Engineer: The target is a MarR family transcriptional regulator from Myxococcota, with this sequence: MSAHHLTFFFDLNRAHATAIRRFDSALGSVHGIGLNDLHLLQVLDQAPGHRLRRTDLAQQLGLTASGVTWMLRPLTKRRLITSQASEDDGRVTFAVLTEPGRQLVADAVPTARRIAAELLDPQVSKEELTRAAAVIARLARD

The starting minibinder is: MERLRRIVRETGNPALIEAFEAFRRSGGEDRYYAAMALWDEIAEALDKLEFEAEDVPAIDALLDELYELIREFRNR

This is the structural model for those sequences.
Amino acid sequence: MSAHHLTFFFDLNRAHATAIRRFDSALGSVHGIGLNDLHLLQVLDQAPGHRLRRTDLAQQLGLTASGVTWMLRPLTKRRLITSQASEDDGRVTFAVLTEPGRQLVADAVPTARRIAAELLDPQVSKEELTRAAAVIARLARD
Amino acid sequence: MERLRRIVRETGNPALIEAFEAFRRSGGEDRYYAAMALWDEIAEALDKLEFEAEDVPAIDALLDELYELIREFRNR
């Protein structure tokens, strides 16, 4: 039983790495971003005011402060994200999705959806996907 | 560099100060590890709101320099 649990995580790790390479190839060639970049931008797009503190952004993505800071640098250089000081607290800053960033999300999501369908449709039924997604969601929460 | 040293020291954060000075003295392969350590300390200090907003552009310039240095070493 314990060997089965470990094998599950080795398989999950391999599946994730394979999927990321496929997404990053497609998103990179057309939009110049990877799947993790798109996820970050989409979280900002869905947030009130299209902005979040770095701490909140890191938490939603399951990243460390160092990791989210690393991801933000190239996105900021491309002017997809900017920094904005809080009016309420002079030390608080937000990562803010710019209008070009919002347009990039709108353009890239259809590409990402197509890749997701190509990876899943030939191999996984809707019922299997629903059950697997529920398990993954519980693991991502903890 | 003199401005960055002042900004870093004014945080009063000993780990950040140490990482900054270690990076300044680093060379060879030690420079890669010193840059990564400094990156981590800057990110933590930003997360803890230890910089004044007016100083953040100088910190961003340092982060840009560290980003390029770390990326170059990883591509070797």

All structures here, and all verdicts on whether a mutation helps, harms or preserves binding, are computed rather than measured.

I'd welcome your opinion on whether p.Ala43Leu pushes the binder's affinity up or down.

Analyst: Far down, by prediction. Ala43, in the binder's third helix, rests against the target's Ala65 and Ser66. With leucine, no reliable binding arrangement emerges. The helices probably lie too close here to admit a larger side chain. The starting design remains our template, the best so far.

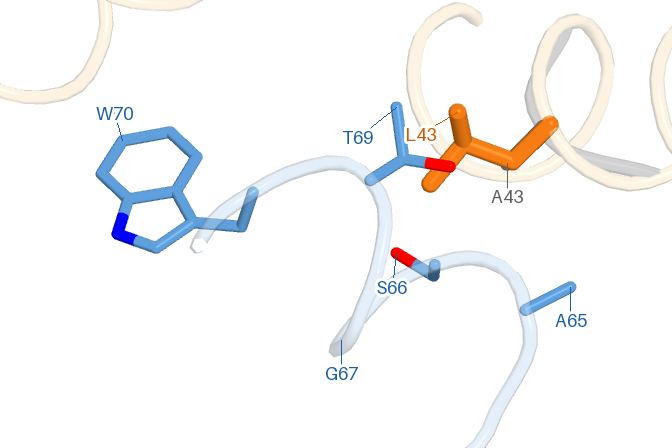
The p.Ala43Leu variant overlaid on the earlier pose near target Ala65 and Ser66, with the old side chain gray, the new one orange and target residues blue. The close-ups each come from a single predicted structure, whose polar contacts are dashed; the discussion ignores those that don't recur across predictions.

Engineer: State whether p.Asp60Glu is favourable or unfavourable for binding.

Analyst: Favourable, in the prediction. Asp60, in the binder's fourth helix, lies against target Arg73 and forms a salt bridge with it. Glutamate keeps that pairing and adds a salt bridge to target Arg54 and a hydrogen bond to Ser83. Its extra methylene seems to bring the same charge within reach of more partners. This becomes the template.

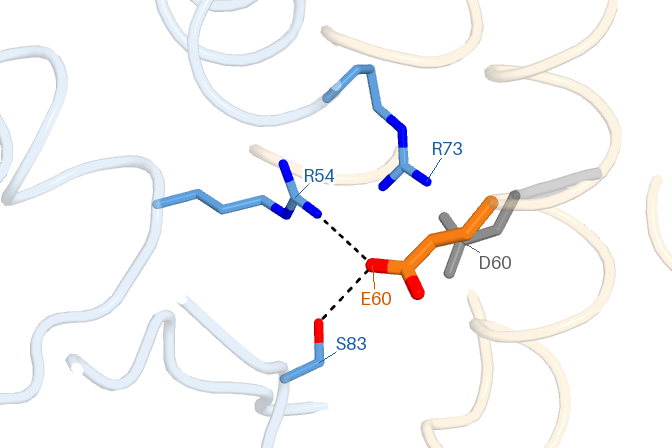
The p.Asp60Glu mutation with target Arg54, Arg73 and Ser83.

Engineer: I'm deciding whether to order the p.Leu49Gln variant. Does it bind better or worse than the template?

Analyst: Worse; predicted binding drops. Leu49, in the loop between the binder's third and fourth helices, touches target Arg91 and Val92 and hydrogen-bonds to Arg91 through the backbone. Glutamine still touches both but loses the hydrogen bond, apparently gaining nothing in return. Leucine stays.

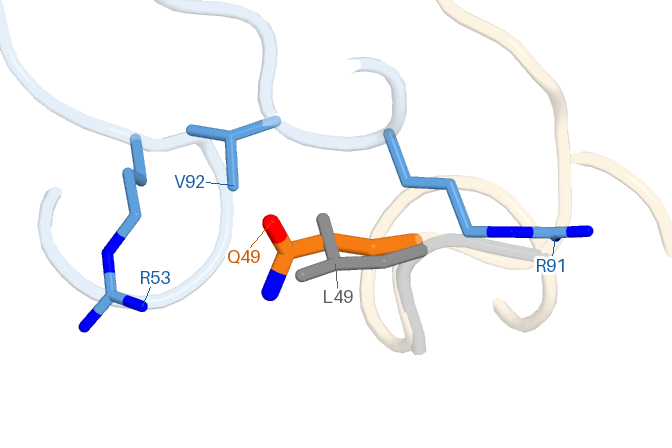
The p.Leu49Gln mutation with target Arg53, Arg91 and Val92.

Engineer: Weaker or stronger: the binder with p.Glu60Arg?

Analyst: Much weaker, as modelled. The binder's Glu60 pairs with target Arg54 and Arg73 and bonds to Ser83, whereas the arginine variant finds no convincing placement. Putting a positive charge between those arginines probably turns attraction into repulsion. We keep glutamate.

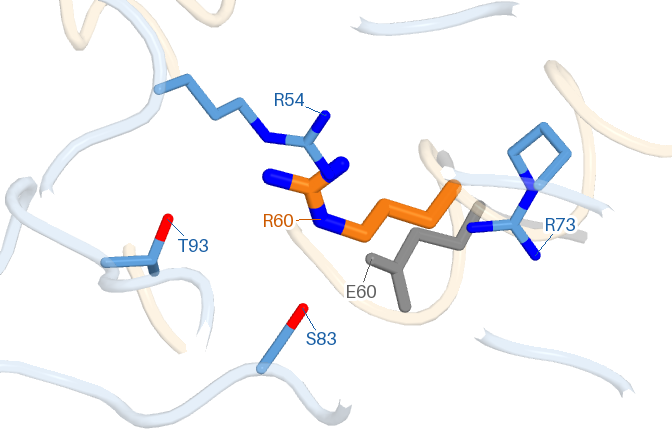
The p.Glu60Arg variant overlaid on the earlier pose, with target Arg54, Arg73 and Ser83.

Engineer: Does p.Asp47Ser push affinity up or down?

Analyst: Sharply down, the prediction says. Asp47, in the binder's third helix, hydrogen-bonds to target Thr55 and nestles against Thr55 and Ala65. With serine, the complex cannot be modelled with confidence. Serine can hydrogen-bond too, but it is shorter and uncharged, so reach, charge or both may matter. Aspartate stays.

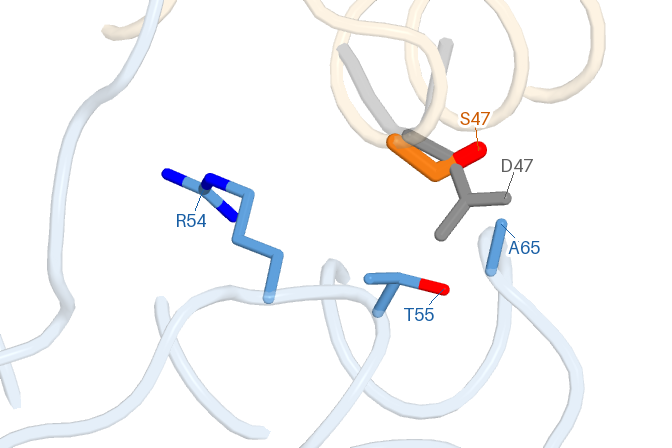
The p.Asp47Ser variant overlaid on the earlier pose, with target Arg54, Thr55 and Ala65.

Engineer: Is p.Glu68Asp favourable or unfavourable?

Analyst: It is predicted to be favourable. Position 68, in the binder's fourth helix, forms a salt bridge with target Lys77 both before and after the side chain is shortened, so the contacts don't explain the gain. Asp68 joins Glu60 in the template.

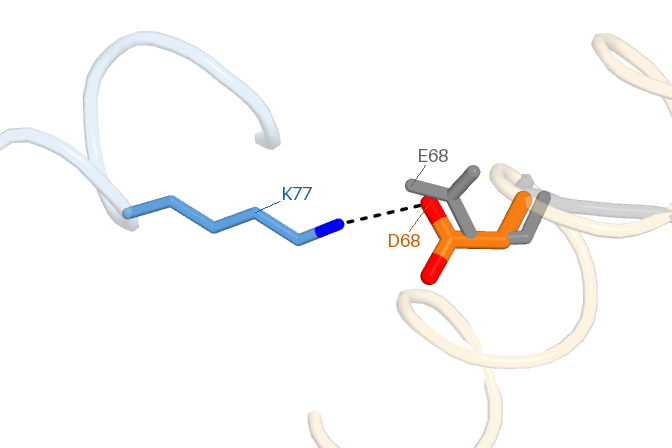
The p.Glu68Asp mutation with target Lys77.

Engineer: Suppose I order p.Leu49Glu. Does it bind better or worse than the template?

Analyst: Better; computed binding improves. The binder's loop residue gives up leucine's contact and backbone hydrogen bond with target Arg91, keeps touching Val92, and gains a salt bridge to Arg53. Glutamine, similar in shape but neutral, does not help, which points to the charge as the useful feature.

Elsewhere, binder Ala43 and Asp47 pick up packing contacts with target Thr69 and Thr55 respectively, while the bridge from binder Asp68 to Lys77 drops out. Glu49 goes into the template.

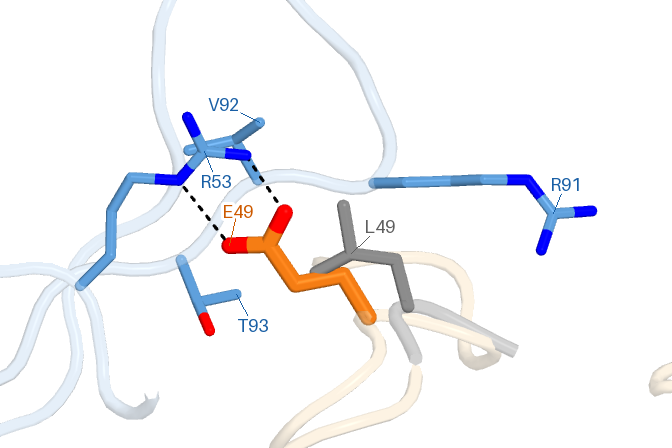
The p.Leu49Glu mutation with target Arg53, Arg91 and Val92.

Engineer: Weaker or stronger with p.Glu52Arg?

Analyst: Neither; predicted binding is about the same. Glu52, in the same binder loop, leans on target Arg91 and forms a salt bridge with it. Arginine merely grazes Gly90 and Arg91. That bridge appears dispensable, perhaps because a flexible arginine can turn away from the like charge. The template keeps Glu52.

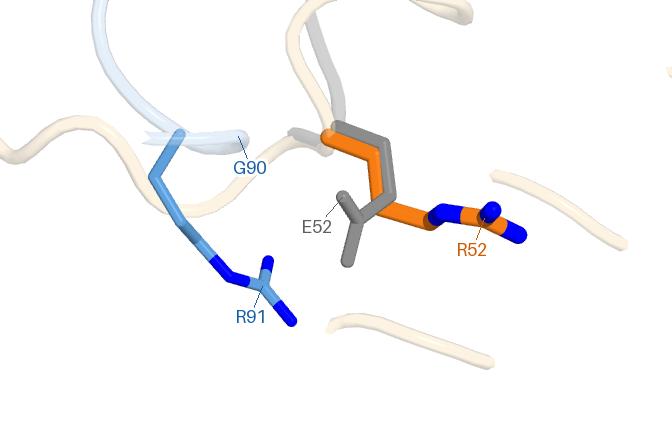
The p.Glu52Arg mutation with target Gly90 and Arg91.

Engineer: What is your opinion of p.Ala43Ile: affinity up or down?

Analyst: Well down, in the model. Isoleucine touches the same target residues as alanine: Ala65, Ser66 and Thr69. Around it, though, binder Trp39 loses its hydrogen bond to the backbone of Ser66, Asp40 loses its bond to Ser66, and Asp47 its bond to Thr55. Binder Glu49 also comes near the like-charged target Asp89.

Salt bridges appear from binder Asp47 to target Arg54 and from Asp68 to Lys77, but do not compensate. The branched side chain probably wedges the helices out of their close fit. Alanine stays.

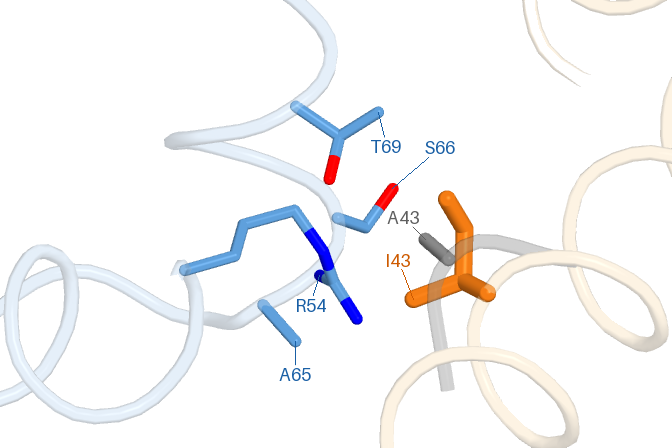
The p.Ala43Ile mutation with target Ala65, Ser66 and Thr69.

Engineer: State whether p.Leu63Arg is favourable or unfavourable.

Analyst: Strongly unfavourable, by prediction. Leu63, in the binder's fourth helix, sits against target Thr69 and Arg73. Arginine makes no lasting contact with the target, and the binder adopts a different pose. A positive charge beside Arg73 is probably a poor substitute for hydrophobic packing. We keep leucine.

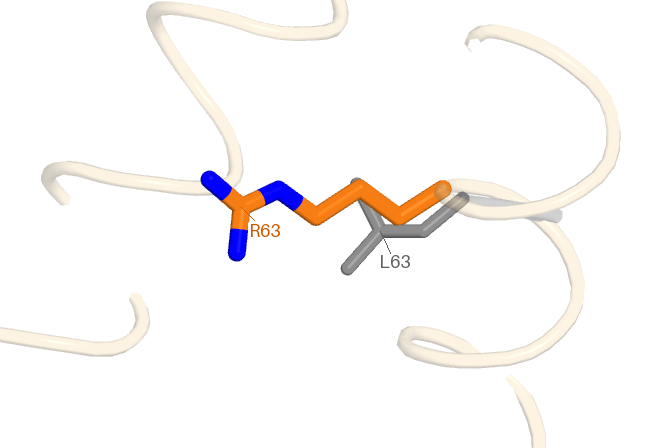
The p.Leu63Arg mutation, with the old binder overlaid on the new pose and no target residues drawn.

Engineer: If I order p.Glu49Phe, should I expect better or worse binding than the template's?

Analyst: Much worse; expected binding falls. Phenylalanine in the binder's loop lies against target Arg53, Arg91 and Val92, but cannot make glutamate's salt bridge to Arg53. Together with the leucine and glutamine results, this suggests that a negative charge is worth more here than added surface contact. Glu49 stays.

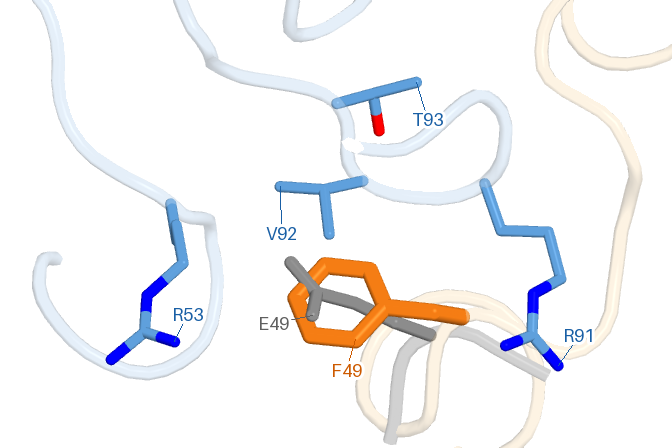
The p.Glu49Phe mutation with target Arg53, Arg91 and Val92.

Engineer: Weaker or stronger: the binder with p.Ala43Arg?

Analyst: Far weaker, as computed. Alanine fits against target Ala65, Ser66 and Thr69, while arginine yields no trustworthy complex. Leucine, isoleucine and arginine differ in shape and polarity, yet all fare badly, so size is the likely common problem. The template keeps Ala43.

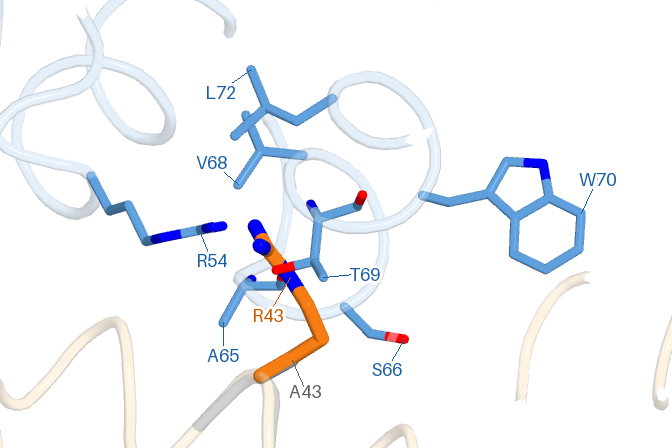
The p.Ala43Arg variant overlaid on the earlier pose, with target Ala65, Ser66 and Thr69.

Engineer: Which way does p.Glu50Asp push affinity?

Analyst: Neither direction, it seems from the prediction. This binder loop residue makes a backbone hydrogen bond to target Arg91 with either acid in place. A bond made through the backbone plausibly cares little about side-chain length. Glu50 stays.

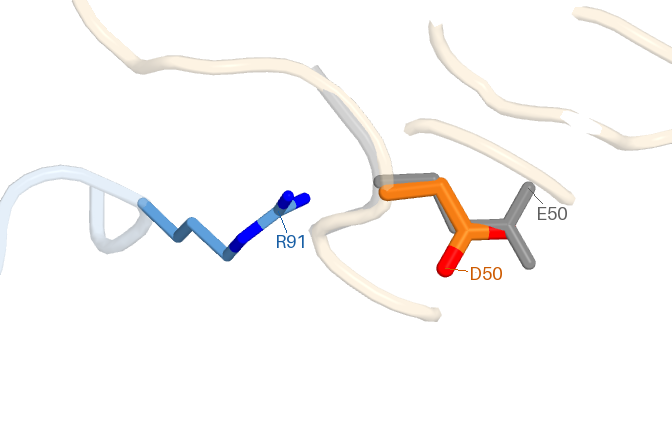
The p.Glu50Asp mutation with target Arg91.

Engineer: Favourable or unfavourable: p.Arg74Asn?

Analyst: Neither; it looks neutral in the model. Arg74, in the binder's fourth helix, only brushes target Trp70, and asparagine has no persistent contact. The bridge from binder Asp68 to target Lys77 returns without a clear benefit. Position 74 seems peripheral, and the template is unchanged.

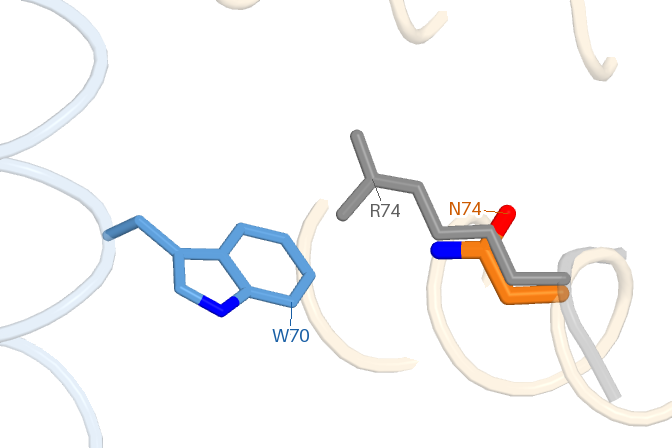
The p.Arg74Asn mutation with target Trp70.

Engineer: I'm considering the p.Phe51Arg variant. Does it bind better or worse than the template?

Analyst: Far worse, according to the prediction. Phe51, in the binder's loop, hardly reaches target Arg91, whereas arginine hydrogen-bonds to the Arg91 backbone and to Thr93. However, binder Asp47 loses its bond to Thr55, Glu50 its backbone bond to Arg91, and Ala53 its contact with target Ala85.

The phenylalanine may hold the loop in a shape that positions its neighbours, so even a residue with little target contact can matter. We keep it.

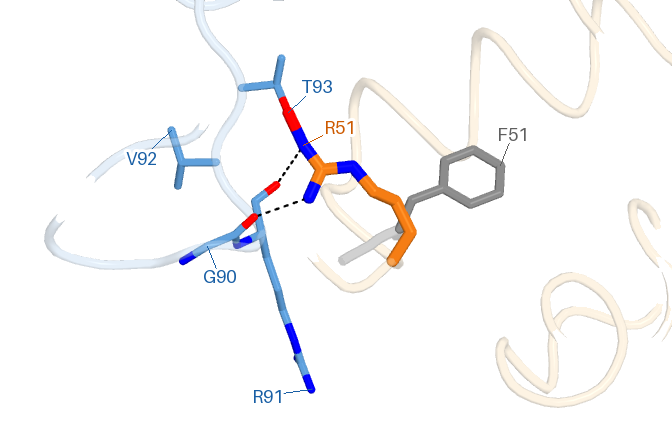
The p.Phe51Arg mutation with target Gly90, Arg91, Val92 and Thr93.

Engineer: Is the binder weaker or stronger with p.Glu52Asp?

Analyst: Neither, as modelled. Aspartate keeps the salt bridge to target Arg91 but loses glutamate's packing against it, and binder Asp68 again pairs with target Lys77. With both a shorter acid and a reversed charge tolerated, position 52 looks permissive. Glu52 stays.

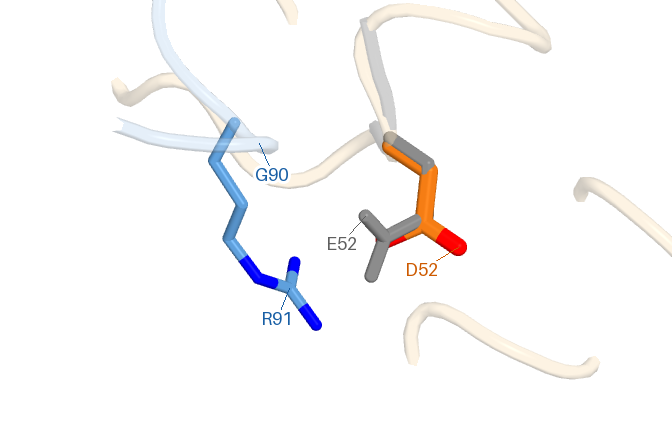
The p.Glu52Asp mutation with target Gly90 and Arg91.

Engineer: I'd welcome your view on p.Tyr67Val: up or down?

Analyst: A long way down, by prediction. Tyr67, in the binder's fourth helix, spreads across target Trp70, Arg73 and Pro74; valine reaches only Trp70. Binder Trp39 also loses its hydrogen bonds to Ser66, and Asp47 its bond to Thr55. The broad ring probably both covers this patch and steadies the wider interface. Tyrosine stays.

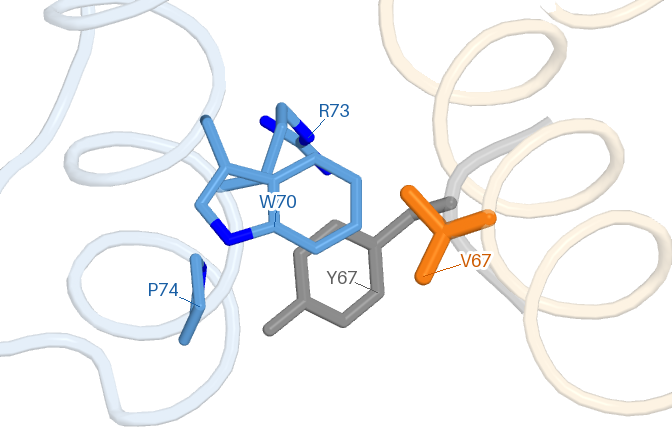
The p.Tyr67Val mutation with target Trp70, Arg73 and Pro74.

Engineer: On the present template, is p.Glu60Arg favourable or unfavourable?

Analyst: Highly unfavourable again, in the prediction. In place of glutamate's links to target Arg54, Arg73 and Ser83, there is no dependable binding mode. Adding Asp68 and Glu49 to the binder does not appear to offset the likely repulsion. Glu60 stays.

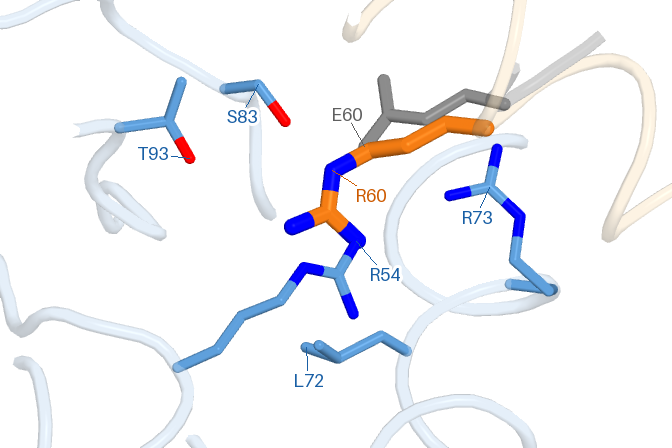
The p.Glu60Arg variant overlaid on the template's pose, with target Arg54, Arg73 and Ser83.

Engineer: Which design comes out best overall?

Analyst: The one carrying p.Leu49Glu/p.Asp60Glu/p.Glu68Asp. It is predicted to bind far better than the starting design, and its interface is modelled with confidence. Its sequence is: MERLRRIVRETGNPALIEAFEAFRRSGGEDRYYAAMALWDEIAEALDKEEFEAEDVPAIEALLDELYDLIREFRNR

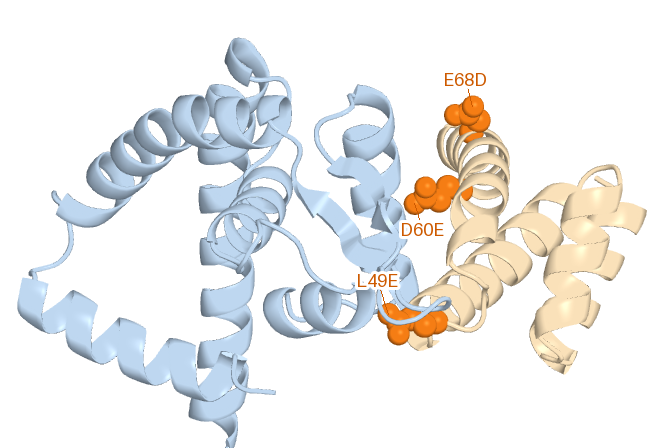
The whole final complex, with the target pale blue, the binder pale orange and the side chains that differ from the start as orange spheres.

Engineer: What does this target want from a binder?

Analyst: The predictions favour a close fit along the target helix bearing Ser66 and Trp70, flanked by well-placed acids. On the binder, that means tiny Ala43 where the helices meet, hydrophobic Leu63 against target Thr69 and Arg73, and aromatic Tyr67 over Trp70, Arg73 and Pro74. Binder Trp39 lies along the same helix and, like Asp40, hydrogen-bonds to Ser66, though neither is varied here.

Among the binder's acids, they favour Glu60, long enough to reach both target Arg54 and Arg73, Glu49 facing Arg53, and Asp47 bonding to Thr55. Aspartate is preferred at 68 for unclear reasons, and Phe51 is worth keeping, probably for the loop's shape. Binder positions 50, 52 and 74 tolerate the substitutions tried.

The predictions argue against bulk at 43, arginine at 51, 60 or 63, an uncharged residue at 49, and shrinking Asp47 or Tyr67. A new contact seems to help only when the surrounding fit survives.